# Substitutions in a nanobody against deoxynogalonate monooxygenase

A lone helical histidine distinguishes this site on bacterial deoxynogalonate monooxygenase, which also includes several phenylalanines and the chain's N-terminal loop. The binder is a nanobody, numbered sequentially like the target rather than by an antibody scheme. All structures and effects are computed, not measured experimentally.

Target sequence: MPGFEELDPKVTLADQFKTEEGPVVLVNLFTVDANEEDALVKAWSHDAAFMKTQPGYISTQLHKGIAGSSTFVNYAVWKDVESFRNAFTHPEFQHRIAQYPRTAIAKPHLFKKLAVDDHCVA

Starting design: QVQLQESGGGLVQAGGSLRLSCTYSGQSSSMSLLGWFRQAPGKERETVATILNNIGYAQYADAVKGRFTISRDNAKDTVYLEMNSLKPEDTAVYYCASRALSSPDPNDFNWGQGTQVTVSS

Each mutant is built on and compared with the working design, the best so far.

## L52->F and N54->D

The predicted effect of L52->F with N54->D on binding is a large reduction. In CDR2, L52 rests against target T89 and Q94, while N54 touches target F4 and hydrogen-bonds to Q94. The mutant has no reliable pose, so neither the added bulk nor the new charge can be singled out.

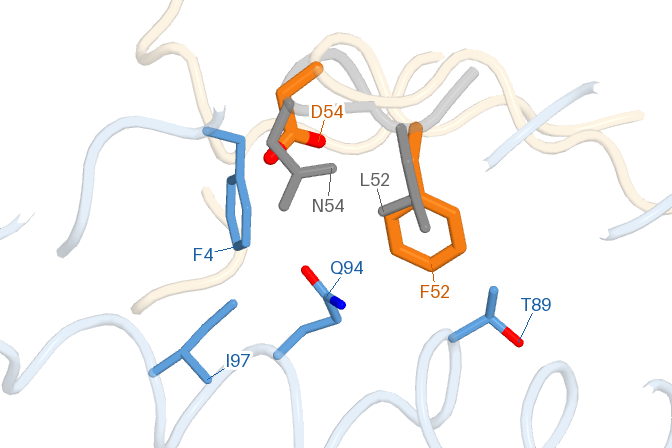
L52->F and N54->D near target F4, T89 and Q94, with old side chains gray, new ones orange and target residues blue. In every panel, a dashed line is a polar contact in that particular model; some don't hold up in repeat predictions, and the text doesn't count them.

## Y57->E

In the Y57->E mutant, the modelled hold on the target is much weaker. Y57 of CDR2 spans target A14, F17, R85 and T89, and with glutamate no dependable pose emerges. Although glutamate could in principle pair with R85, it probably cannot replace the ring's broad packing surface.

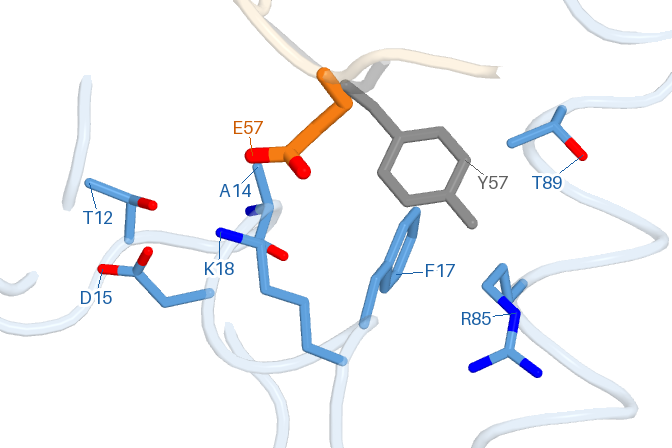
Y57->E overlaid on the earlier pose, near target A14, F17, R85 and T89.

## N53->G

When N53->G is applied, binding is expected to strengthen. Neither residue at this CDR2 position keeps steady contact with the target, but binder L101 newly reaches target M1. Glycine may let the loop settle more comfortably, though the contacts do not establish this. The substitution enters the working design.

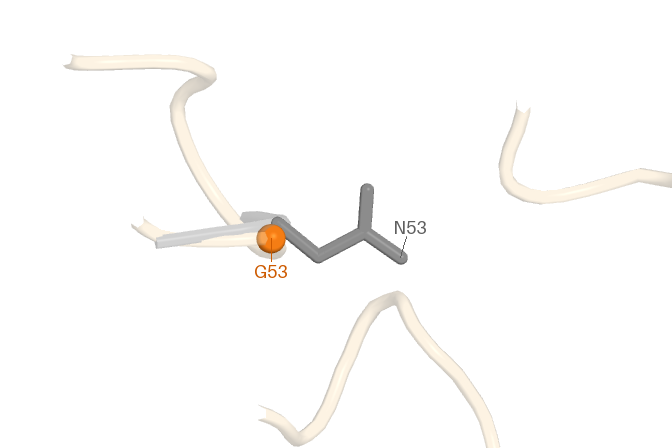
N53->G, with no target residue close enough to draw.

## Y57->P

Computationally, the binder carrying Y57->P binds far less favorably than the working design. No convincing pose remains. Proline restricts the backbone and, like glutamate, lacks the aromatic ring that covers the target from A14 and F17 across to R85 and T89.

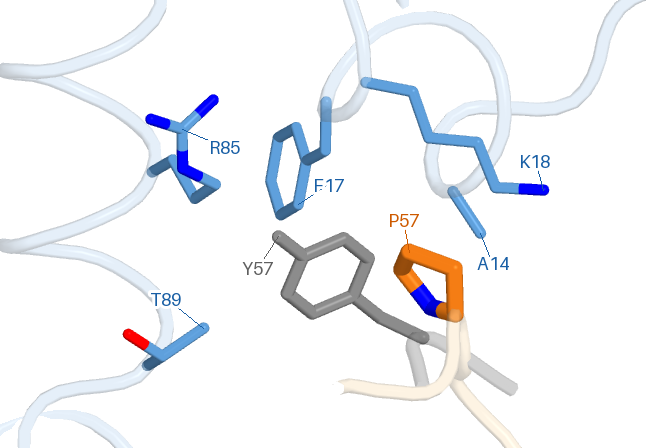
Y57->P overlaid on the earlier pose, near target A14, F17, R85 and T89.

## N54->Y

The N54->Y mutant is predicted to bind more loosely. Tyrosine keeps target F4 and adds M1, F88 and I97, but gives up the hydrogen bond to Q94. Binder L101 also loses its backbone hydrogen bond with target H95. The extra packing apparently does not repay these polar losses.

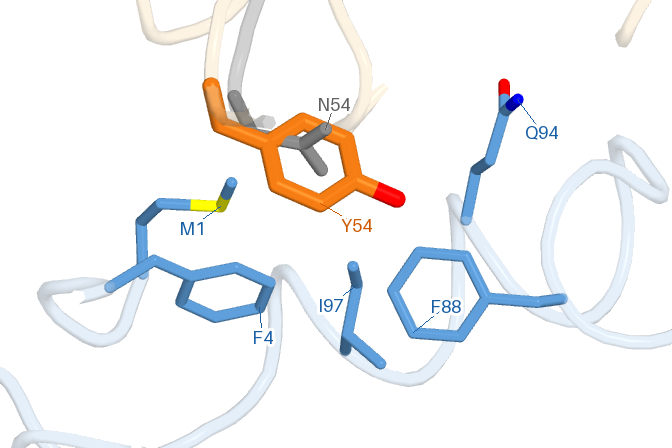
N54->Y among target M1, F4, F88, Q94 and I97.

## S103->R

In predicted binding, S103->R leaves the binder on par with the working design. Serine and arginine at this CDR3 position both merely graze target H95, so the longer, charged side chain seems to find no partner. S103 stays.

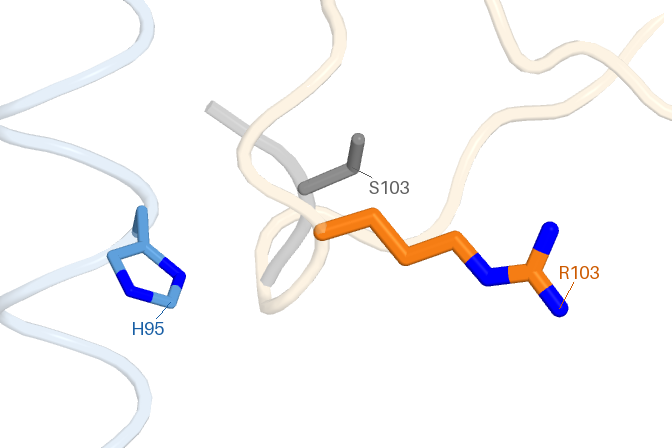
S103->R beside target H95.

## P104->L

The computed effect of P104->L on binding is an improvement. At this CDR3 position, proline lies against target H95, whereas leucine covers both H95 and P91. Its longer nonpolar reach plausibly outweighs the loss of binder L52's contact with target Q94 and of L101's backbone bond to H95. L104 is carried forward.

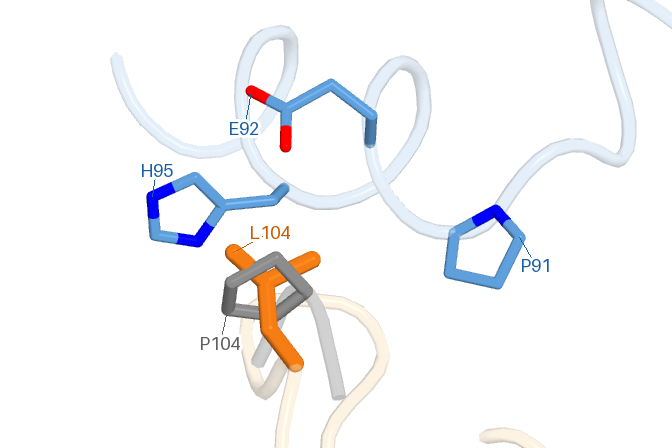
P104->L near target P91, E92 and H95.

## Y57->N and L104->I

With Y57->N and L104->I together, the predicted hold is much weaker. The mutant cannot be placed reliably. Removing the tyrosine ring could suffice, given the earlier results there, but isoleucine's different branching might also fit poorly against target P91 and H95.

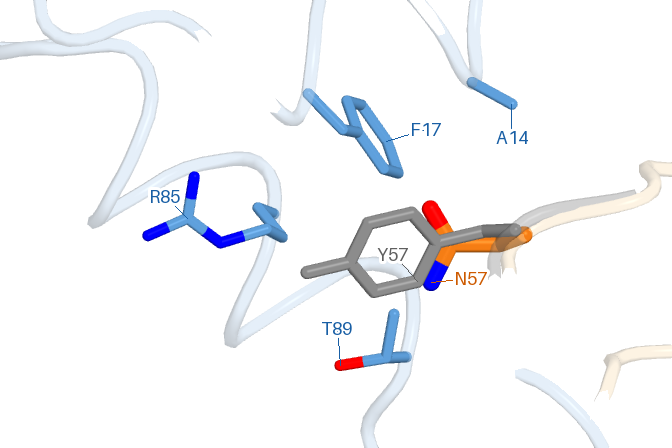
Y57->N overlaid on the earlier pose, near target A14, F17, R85 and T89.

## I55->W

When I55->W is applied, binding is expected to weaken sharply. I55 of CDR2 fits into a hydrophobic cluster of target F4, L13, F17 and F88. Tryptophan is also hydrophobic but yields no credible pose, which suggests it is too large for the space.

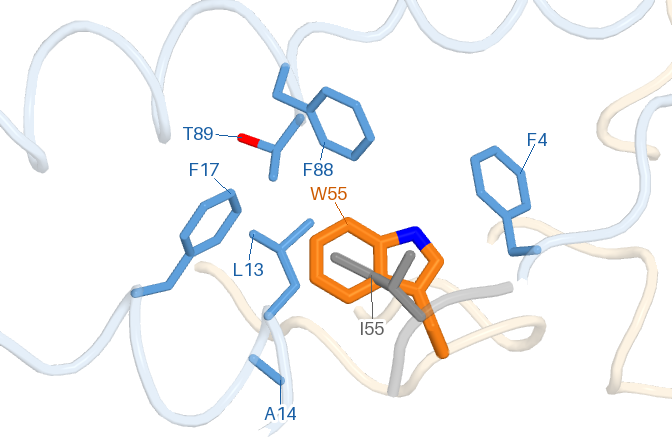
I55->W among target F4, L13, F17 and F88.

## S30->D and N54->R

Computationally, the binder carrying S30->D and N54->R compares very unfavorably with the working design. Position 30 in CDR1 has no steady target contact before or after. R54 still touches target F4 but, like tyrosine, forfeits the hydrogen bond to Q94.

Elsewhere, binder L52 gains target F88 and Q94 and L101 recovers its bond to H95, while L101 loses M1 and L104 loses P91. The missing Q94 bond is a plausible cause, but the aspartate may contribute.

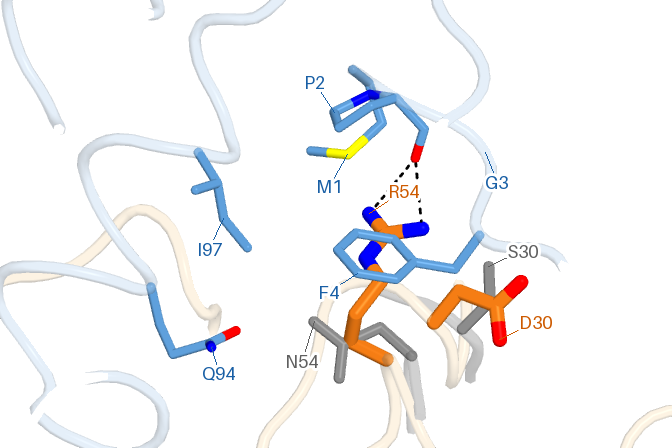
S30->D and N54->R near target M1, P2, F4 and Q94.

## S30->Y and L52->F

The mutant with S30->Y and L52->F is predicted to bind more tightly. Where serine made no lasting contact, Y30 lies against target M1 and hydrogen-bonds to the backbone of P2 and F4, a natural use of a polar-tipped ring beside a loop. F52 keeps target T89 and restores contact with Q94. Binder L104 trades target P91 for E92, and I55 loses L13.

Both substitutions are kept, though their shares of the gain are unresolved. That F52 is tolerated here points toward D54 as the problem in the first mutant, albeit in a different background.

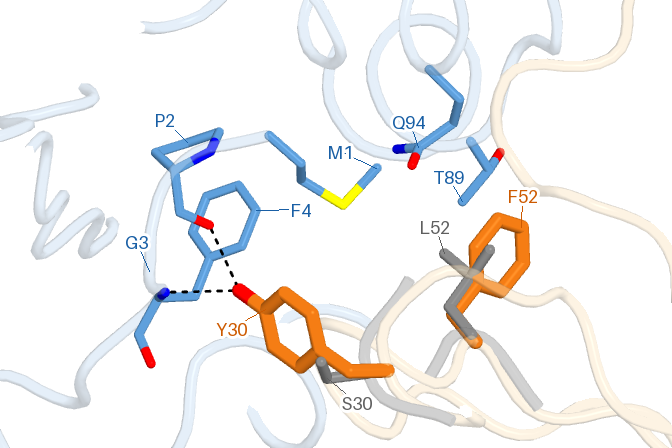
S30->Y and L52->F near target M1, P2, F4, T89 and Q94.

## A100->P

In modelled binding, A100->P makes the binder markedly inferior. This CDR3 position has no steady target contact with either residue, yet binder Y30 loses both hydrogen bonds to the target backbone and M31 loses target M1. Binder I55 regains L13, and L101 gains A98 and a backbone bond to H95. Proline may reshape CDR3 and shift the binder at the expense of CDR1.

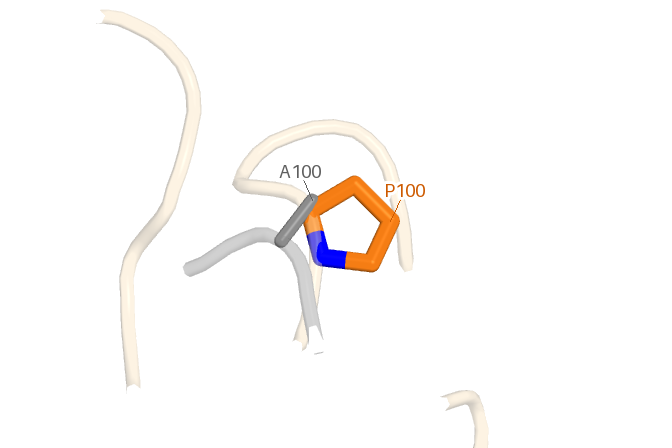
A100->P, with no target residue close enough to draw.

## S102->Y and S103->W

The predicted effect of S102->Y with S103->W is a large reduction in binding. In CDR3, S102 forms a backbone hydrogen bond with target H95, and S103 now only brushes P91. No trustworthy pose survives. Two large rings may crowd the target helix, but their effects cannot be separated.

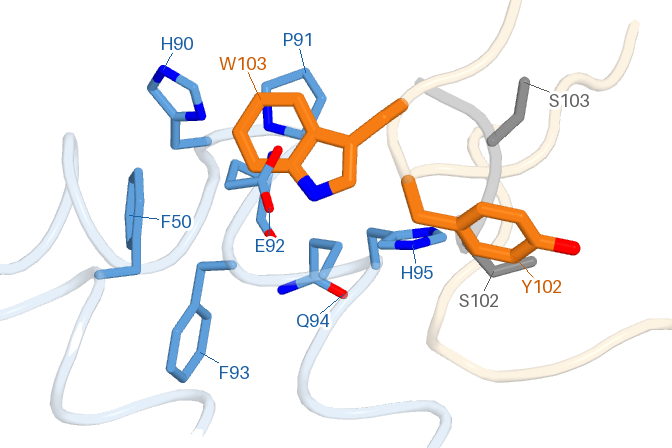
S102->Y and S103->W overlaid on the earlier pose, near target P91, Q94 and H95.

## Y30->V

In the Y30->V mutant, the computed hold is far weaker. Valine, short and without a hydroxyl, loses the contact with target M1 and the bonds to P2 and F4. Binder L104 also loses target E92, while I55 regains L13. This single substitution supports an important role for Y30, without settling what F52 adds.

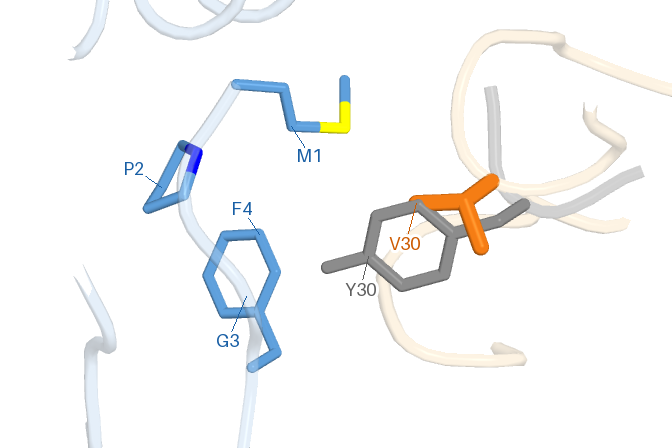
Y30->V beside target M1, P2, G3 and F4.

## L101->I and S102->Q

When L101->I and S102->Q are applied, binding is expected to weaken greatly. In CDR3, I101 keeps target M1 but exchanges Q94 for A98, and Q102 preserves the backbone bond to H95. Binder I55 gains target L13 and R99 gains P91.

As with A100->P, however, binder Y30 loses both hydrogen bonds and M31 loses target M1. The disturbance of CDR1 may explain the decline, and either substitution could cause it.

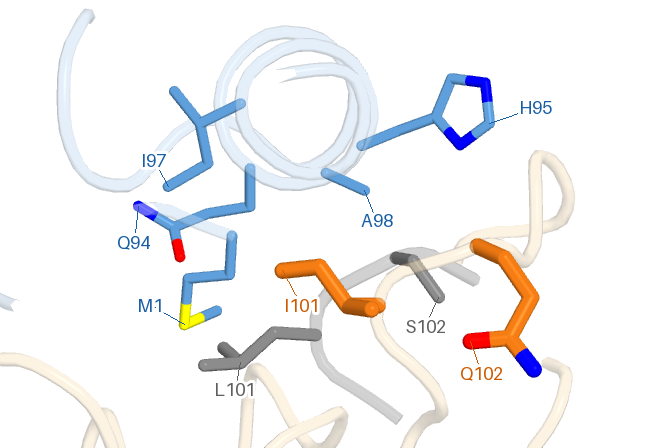
L101->I and S102->Q near target M1, Q94, H95 and A98.

## S102->V

Computationally, the binder carrying S102->V binds much less favorably. It has no dependable pose, although serine's bond to target H95 is a backbone interaction that valine could in principle keep. Tyrosine, glutamine and valine are all larger than serine, so space may be limiting, but only valine is tested alone.

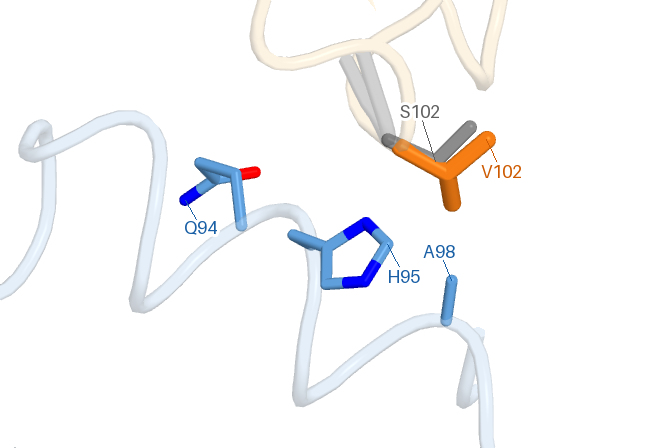
S102->V overlaid on the earlier pose, near target Q94, H95 and A98.

## The final design and the target's preferences

The best design carries S30->Y, L52->F, N53->G and P104->L. It is predicted to bind far better than the starting design, with a confidently modelled interface.

Final design: QVQLQESGGGLVQAGGSLRLSCTYSGQSSYMSLLGWFRQAPGKERETVATIFGNIGYAQYADAVKGRFTISRDNAKDTVYLEMNSLKPEDTAVYYCASRALSSLDPNDFNWGQGTQVTVSS

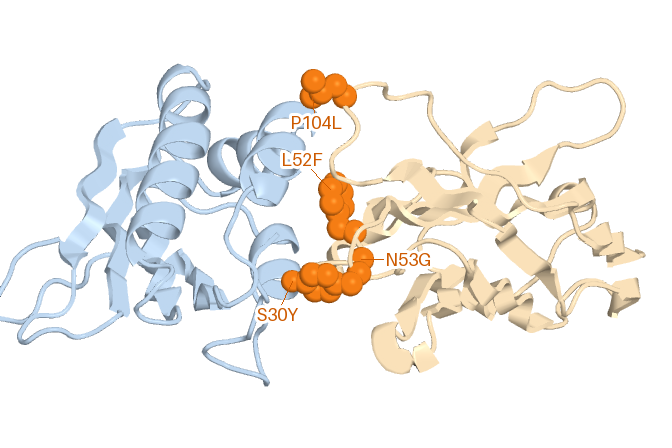
The final complex, with the target pale blue, the binder pale orange and side chains that differ from the start as orange spheres.

The predictions favor tyrosine at binder position 30, bonding to the target's N-terminal backbone while M31 rests on target M1. In CDR2 they favor flexible G53, a small amide at 54 for target Q94, a compact hydrophobe at 55 among target F4, F17 and F88, and tyrosine at 57 across A14, F17, R85 and T89. F52 is accommodated against target T89 and Q94. In CDR3 they favor keeping L101 against target M1 and Q94, with small S102 and nonpolar L104 at H95.

They disfavor removing either tyrosine ring, enlarging binder residues 54, 55 or 102, and placing proline at 100. Added contacts do not appear to compensate for lost hydrogen bonds to target Q94 or the N-terminal loop.